# Tuning a nanobody against a GNAT family acetyltransferase

The surface this nanobody covers is built mostly from helices, with aromatic side chains near its middle and polar or charged ones around the rim. It belongs to a GNAT family N-acetyltransferase from Pseudomonadota.

The target sequence: MQYLIDELSAEFNKKSFKSTSAELTNYFARLVSQDIKRNLAKCYVLATEDKNVIGYYTLSSSAIPINVLPAKIYQKLRYNLFPVALIGRLAIDENHQGKGLGSVLLFDAIERVKKNSLGTAAIVVTAKDDNAQQFYEHFGFRAFEEKINGRTMLFYPLSTVFNVLNQ

The starting nanobody: QVQLQESGGGLVQPGGSLRLSCAASGSTSGIESMGWYRQAPGKQRELVAAILTVGLPRYADSVKGRFTISRDNAKNTVYLQMNSLKPEDTAVYYCTAWDSKTEKNYWGQGTQVTVSS

A model of the two together, with the target as the first chain:
Amino acid sequence: MQYLIDELSAEFNKKSFKSTSAELTNYFARLVSQDIKRNLAKCYVLATEDKNVIGYYTLSSSAIPINVLPAKIYQKLRYNLFPVALIGRLAIDENHQGKGLGSVLLFDAIERVKKNSLGTAAIVVTAKDDNAQQFYEHFGFRAFEEKINGRTMLFYPLSTVFNVLNQ
Amino acid sequence: QVQLQESGGGLVQPGGSLRLSCAASGSTSGIESMGWYRQAPGKQRELVAAILTVGLPRYADSVKGRFTISRDNAKNTVYLQMNSLKPEDTAVYYCTAWDSKTEKNYWGQGTQVTVSS
Repeated sequence: MQYLIDELSAEFNKKSFKSTSAELTNYFARLVSQDIKRNLAKCYVLATEDKNVIGYYTLSSSAIPINVLPAKIYQKLRYNLFPVALIGRLAIDENHQGKGLGSVLLFDAIERVKKNSLGTAAIVVTAKDDNAQQFYEHFGFRAFEEKINGRTMLFYPLSTVFNVLNQ
Repeated sequence: QVQLQESGGGLVQPGGSLRLSCAASGSTSGIESMGWYRQAPGKQRELVAAILTVGLPRYADSVKGRFTISRDNAKNTVYLQMNSLKPEDTAVYYCTAWDSKTEKNYWGQGTQVTVSS
């Protein structure tokens, strides 16, 4: 079966999508269209050839306070806010789990951010638990030292300013 | 449980090549991605490359064009072909595997690569 990834549009059947997370299912069913209309997020979908959605992620521009970064970084930069891309949500339909599709969506998100026209120093995600953290870390994300709202935030570096962390 | 065994490390001169192997054993049916991290003395671990079961690879920018990751799904083995090696590539290389059934990332014991005259 061949899949496609594209920006969410009226061509796609959203109604059948159900993830194991009620929150992520409800967001996609009820809330994502408002965020898109208001330019608060872009939504990309993984779909079958028949345009049935089996996965999605959202992207937003964001900024993080520079002081959440290691001192090696912010001592060399004169920024108050560090420009980032946020993967706000990423979900796969419950009947399509275990096929590596979450990783395919993550790869798509990274490549899409790398090609965007905005200055973006890193991609950030919030991990809901240790398992999610290990998933992102497998693919090169690194945890910030501090948690945000009790959850670990991770970043995927895009800028050479992060090369000092390899020192 | 997944167990990972690396091999193929060693001493090589700058500009040389090495091929690392990592075999996964145990309960391997949930593995969706395997890859390589490296850690030089006094530095944090960094991703070198990862490859999905479906064959889609990803590389760190520092190794693109010099390193190639591949896998043999029948043997649950991942390979890292390292060409045009530089002294900066000197590190312990760790195999990793992401298992979606256990939702755990597994680590090997590491193999040393030294690039020196």

Residues are numbered sequentially along each chain, not by an antibody scheme. All structures and binding outcomes here come from a structure prediction model, not from measurement. Each step is compared with the working design, the best one so far.

## 1. What does Arg58Met/Thr96Asn do?

The binder's Arg58, in CDR2, lies against the target's Phe107 and Ile110 and forms a salt bridge with Glu111, close to the like-charged Lys114. Thr96, in CDR3, hydrogen-bonds to the target's His138. The pair is computed to be unfavorable, so the starting nanobody remains the working design.

Asn96 keeps the hydrogen bond. Met58 holds Phe107 and reaches Phe139 and Tyr156, but gives up Ile110 and the salt bridge. Those losses may matter, though neither swap is tested alone.

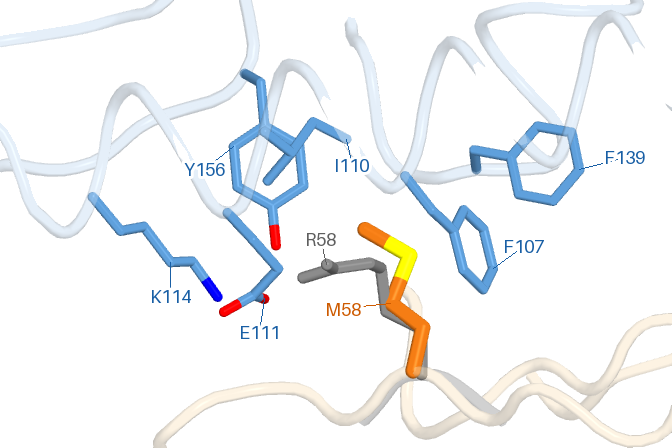
Arg58Met near Phe107, Ile110 and Glu111, with the old side chain gray, the new one orange and target residues blue. These views use one predicted model apiece and draw its polar contacts as dashes; some don't hold up in repeat predictions, and the text doesn't count them.

## 2. How does Ala50Gly fare?

Ala50, in CDR2, rests its methyl group on the target's Phe139. Removing it is computed to be unfavorable. Gly50 makes no lasting contact, the binder's Leu47 also leaves Phe139, and its Asp61 loses a salt bridge with the target's Lys114. The methyl probably helps seat neighboring residues too.

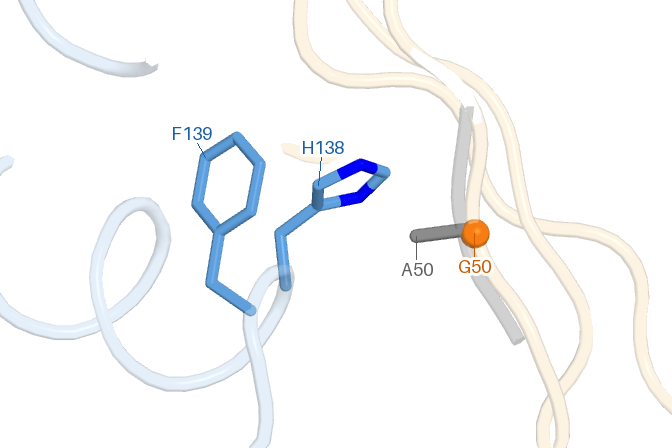
Ala50Gly beside the target's His138 and Phe139.

## 3. What happens with Thr96Tyr?

Here tyrosine replaces the threonine that hydrogen-bonds to the target's His138. The swap is computed to be strongly unfavorable, and the model cannot place the nanobody reliably. A large ring probably does not fit where threonine and asparagine can both make the bond.

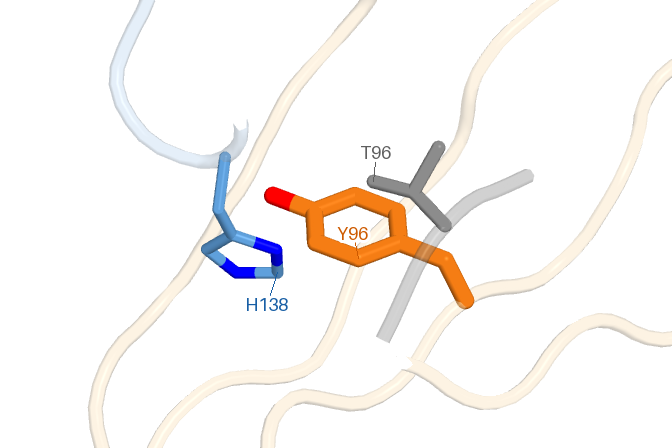
Thr96Tyr next to the target's His138.

## 4. What comes of Ser33Thr?

Ser33, in CDR1, hydrogen-bonds to the target's His138 and nestles against both that ring and Phe139. Adding a methyl group is computed to be highly unfavorable, leaving no trustworthy binding mode. Since threonine keeps the hydroxyl, crowding is the likelier cause.

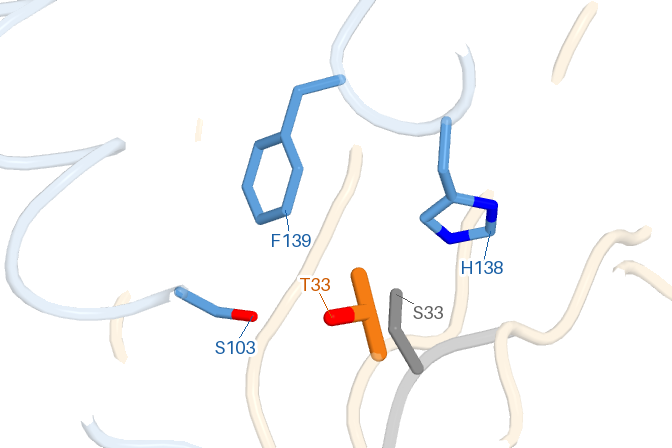
Ser33Thr with the target's Ser103, His138 and Phe139.

## 5. Where does Asn105Ser lead?

Asn105, in CDR3, leans on and hydrogen-bonds to the target's His138, while its backbone bonds to Gln134. Serine here is computed to be very unfavorable.

Ser105 keeps the backbone bond and adds another to Gln134, but lets go of His138. Farther off, the binder's Glu32 trades the target's Gly98 and Lys99 for Ser103. Serine seems too short to bridge Gln134 and His138.

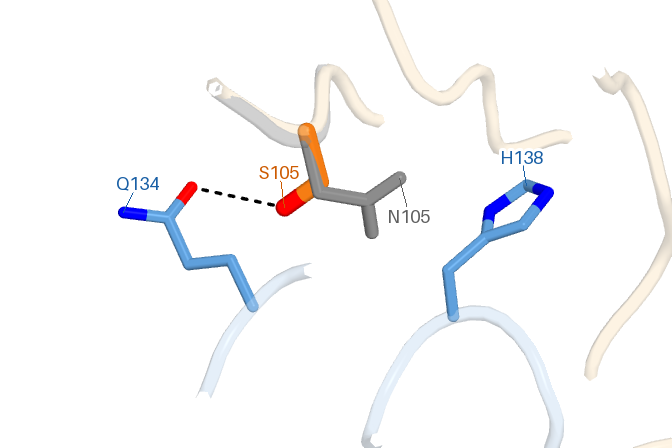
Asn105Ser by the target's Gln134 and His138.

## 6. What is the effect of Met34Glu/Gly35Arg?

The binder's Met34 and Gly35, in CDR1, only graze the target's His138. Making both charged is computed to be strongly unfavorable, and the complex becomes too uncertain to read. Position 34 usually points into a nanobody's core, so a buried charge may be at fault, as may arginine's bulk.

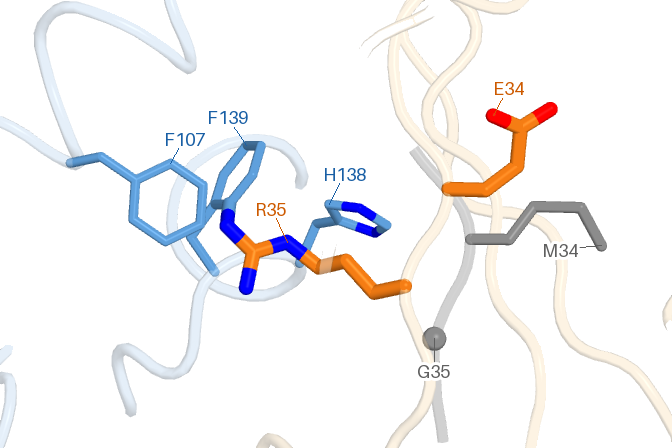
Met34Glu/Gly35Arg near the target's Phe107, His138 and Phe139.

## 7. How does Trp98Phe/Glu103Trp play out?

In CDR3, Trp98 sits against the target's Gln134, Phe135 and His138, and Glu103 touches and hydrogen-bonds to Asn131. The pair is computed to be about neutral and is not carried forward.

Phe98 keeps Phe135 and His138, while Trp103 spreads over Asn131, Ala132 and Phe135. The new packing may offset the hydrogen bonds lost from the binder's positions 96 and 103.

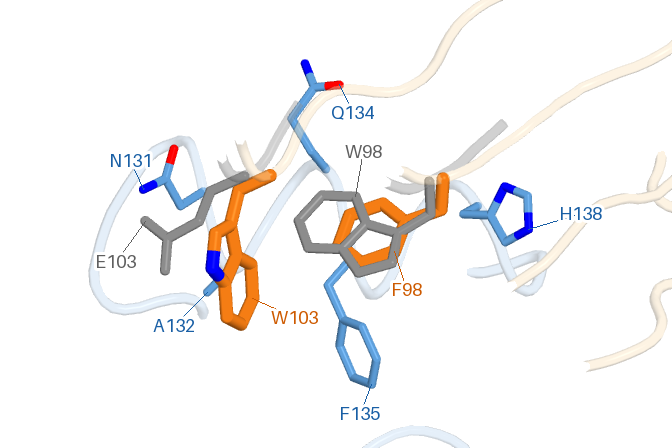
Trp98Phe/Glu103Trp along the target's Asn131, Gln134, Phe135 and His138.

## 8. What about Ser33Leu?

Leucine replaces the serine lying against the target's His138 and Phe139. The result is computed to be severely unfavorable, with no dependable placement of the binder. Leucine is bulkier and has no hydroxyl, so it probably spoils both the fit and the hydrogen bond.

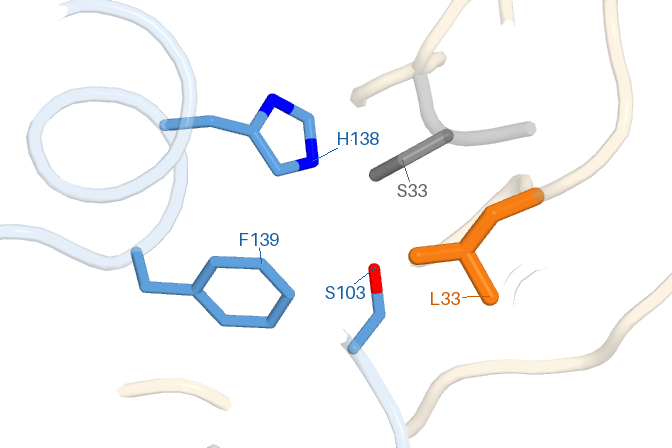
Ser33Leu facing the target's His138 and Phe139.

## 9. What does Glu103Arg change?

This swap reverses the charge of the binder residue that hydrogen-bonds to the target's Asn131. It is computed to be favorable and joins the working design.

Arg103 stays against Asn131, with a backbone hydrogen bond, and gains a salt bridge to the target's Asp129. A long, positive side chain likely suits this acidic spot better than glutamate does.

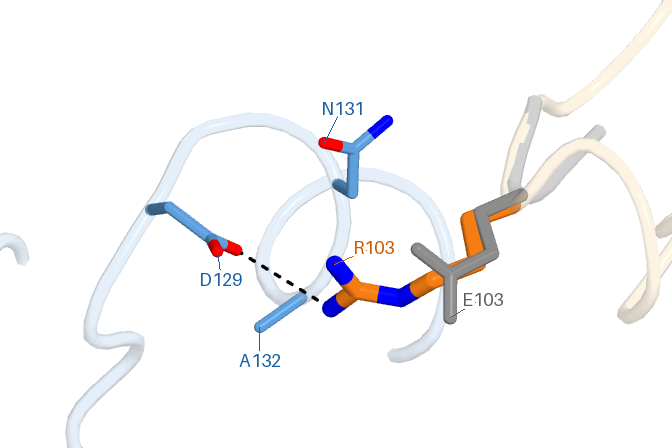
Glu103Arg with the target's Asp129, Asn131 and Ala132.

## 10. How does Leu52His/Arg103Asn turn out?

Leu52, in CDR2, nests among the target's Ser103, Val104, Phe107 and Phe139, while the binder's Arg103 pairs with Asp129. Replacing both is computed to be strongly unfavorable, and no reliable complex emerges. Histidine brings polarity to a greasy patch and asparagine cannot form a salt bridge, so either could contribute.

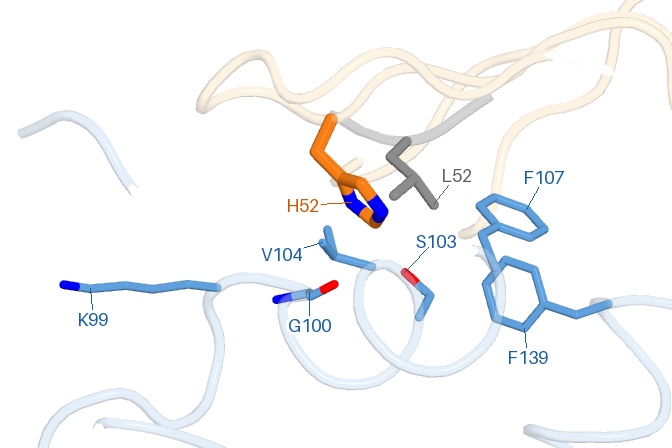
Leu52His among the target's Ser103, Val104, Phe107 and Phe139.

## 11. What follows from Arg103Asp/Asn105Ser?

These binder positions hold the target's Asp129 and Asn131, and its Gln134 and His138, respectively. The combination is computed to be highly unfavorable, with the binder's position left uncertain. Asn105Ser is already costly alone in step 5, and aspartate plausibly adds repulsion from Asp129.

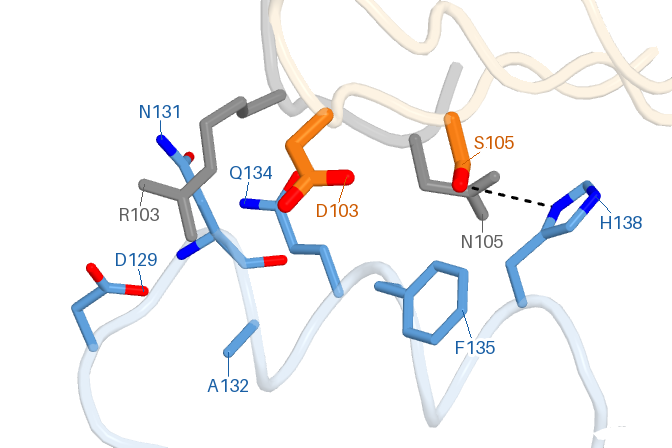
Arg103Asp/Asn105Ser near the target's Asp129, Asn131, Gln134 and His138.

## 12. What does Ala97Tyr/Thr102Ser bring?

In CDR3, Ala97 just brushes the target's His138, and Thr102 does the same to Asn131. The swaps are computed to be unfavorable. Both new residues remain marginal, and the binder's Thr96 picks up packing against His138. These contacts do not explain the decline.

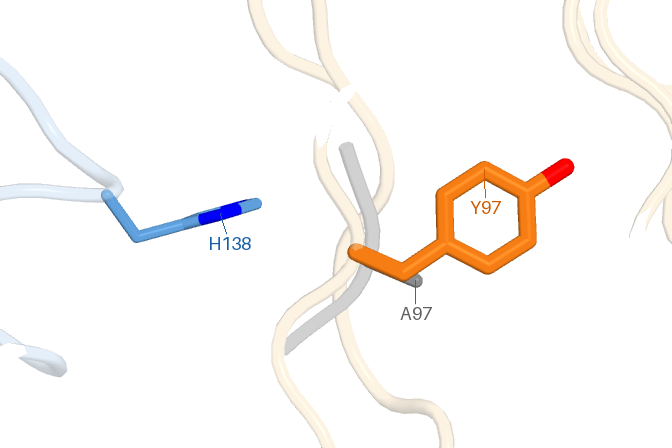
Ala97Tyr near the target's His138.

## 13. What happens with Leu52Tyr?

Tyrosine takes over leucine's seat among the target's Ser103, Val104, Phe107 and Phe139. This is computed to be very unfavorable.

Tyr52 retains only Ser103 and Phe107. The binder's Ala50, Leu56 and Arg58 also lose hold of Phe139, Phe107 and Ile110, respectively, suggesting that the ring pries CDR2 away from the hydrophobic patch.

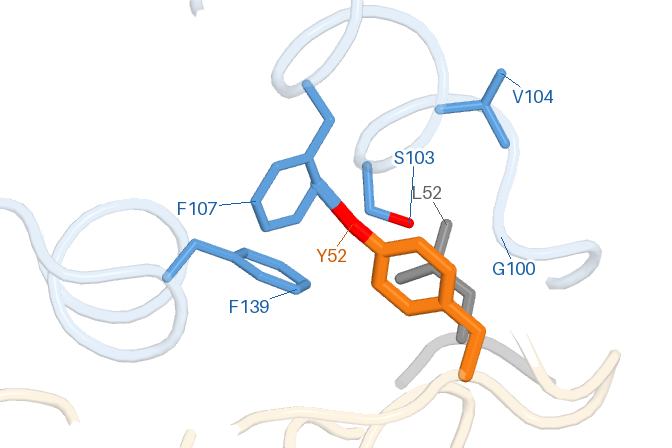
Leu52Tyr against the target's Ser103, Val104, Phe107 and Phe139.

## 14. How does Ser33Arg fare?

Now a long, charged side chain replaces the serine bonded to the target's His138. The swap is computed to be strongly unfavorable and yields no credible docking. Threonine, leucine and arginine differ chemically but are all larger than serine, which points to a lack of room.

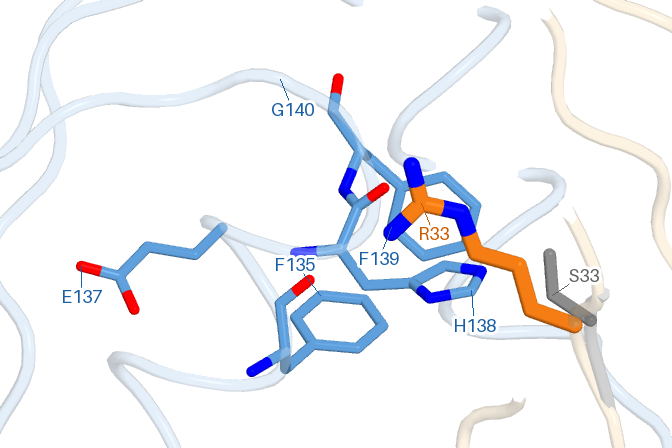
Ser33Arg laid onto the earlier design's pose, near the target's Phe135, His138 and Phe139.

## 15. What comes of Arg58Leu/Thr102Asp?

The binder's Arg58 contacts the target's Phe107 and Ile110 and pairs with Glu111 near Lys114, while Thr102 skims Asn131. Together the swaps are computed to be favorable, and both enter the working design alongside Arg103.

Leu58 keeps Phe107 and Ile110 and adds Phe139, whereas Asp102 has no persistent contact. Hydrophobic packing and relief from Lys114's like charge may outweigh the lost salt bridge, though neither swap can be credited alone.

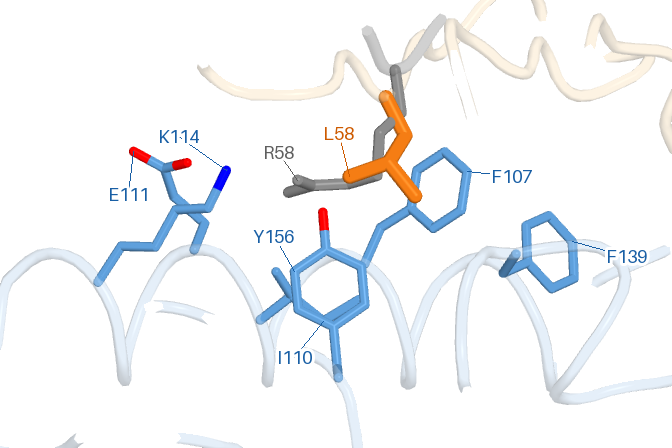
Arg58Leu with the target's Phe107, Ile110, Glu111, Lys114 and Phe139.

## 16. Where does Val54Trp/Leu58Val lead?

In CDR2, Val54 lightly touches the target's Val104, and Leu58 spans Phe107, Ile110 and Phe139. The pair is computed to be strongly unfavorable.

Trp54 reaches the target's Met1 and Val104 and bonds to the Lys99 backbone. Val58, however, keeps only Phe107, and the binder's Leu52 slips off Val104. The new contacts at the edge apparently cannot repay the central losses.

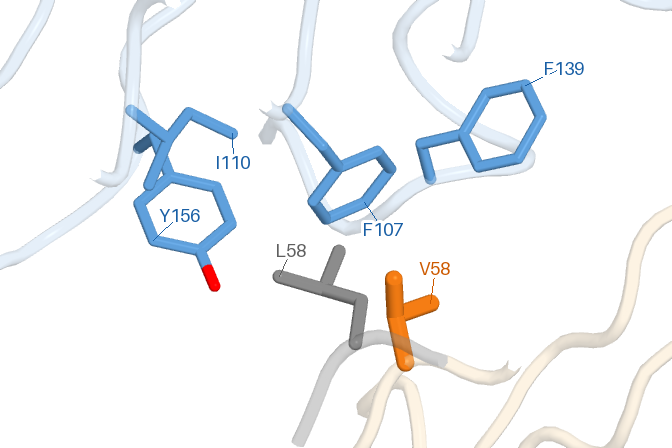
Leu58Val beside the target's Phe107, Ile110 and Phe139.

## 17. What is the effect of Leu52Pro/Leu58Ile?

Between them, these binder leucines cover the target's Ser103, Val104, Phe107, Ile110 and Phe139. Exchanging both is computed to be unfavorable. Pro52 makes only glancing contact with Ser103, and Ile58 holds Phe107 and Phe139 but misses Ile110. Thinner coverage of the patch is the likely cost.

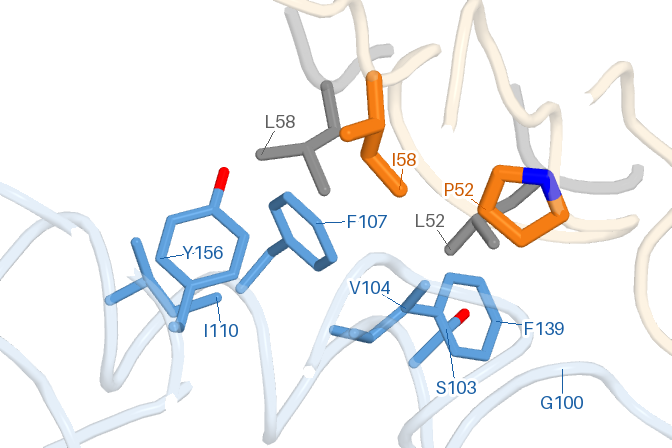
Leu52Pro/Leu58Ile over the target's Val104, Phe107, Ile110 and Phe139.

## What this target wants

The best design overall comes from step 15 and carries Arg58Leu/Thr102Asp/Glu103Arg. It is computed to be far more favorable than the start, with a confidently modelled interface.

Its sequence: QVQLQESGGGLVQPGGSLRLSCAASGSTSGIESMGWYRQAPGKQRELVAAILTVGLPLYADSVKGRFTISRDNAKNTVYLQMNSLKPEDTAVYYCTAWDSKDRKNYWGQGTQVTVSS

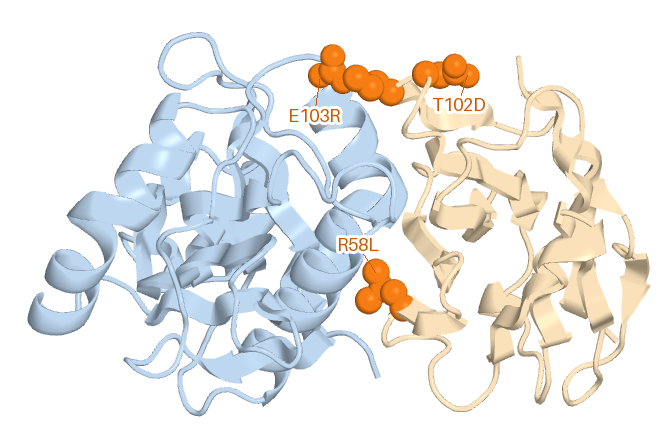
The final complex, with the target pale blue, the binder pale orange and side chains that differ from the start as orange spheres.

Around the target's His138, the predictions favor compact hydrogen-bonding side chains: the binder's Ser33, Thr96 and Asn105, with aromatic Trp98 alongside. Over the target's Val104, Phe107, Ile110 and Phe139, they favor closely fitted aliphatic ones: Ala50, Leu52 and, with less direct evidence, Leu58. At the rim, they favor a positive charge at binder position 103, facing the target's Asp129.

The predictions argue against enlarging the binder's Ser33, putting a bulky ring at 52 or 96, shortening Ala50 or Asn105, and charging 34 and 35 together. They favor keeping the center snugly packed and matching charge at the edge.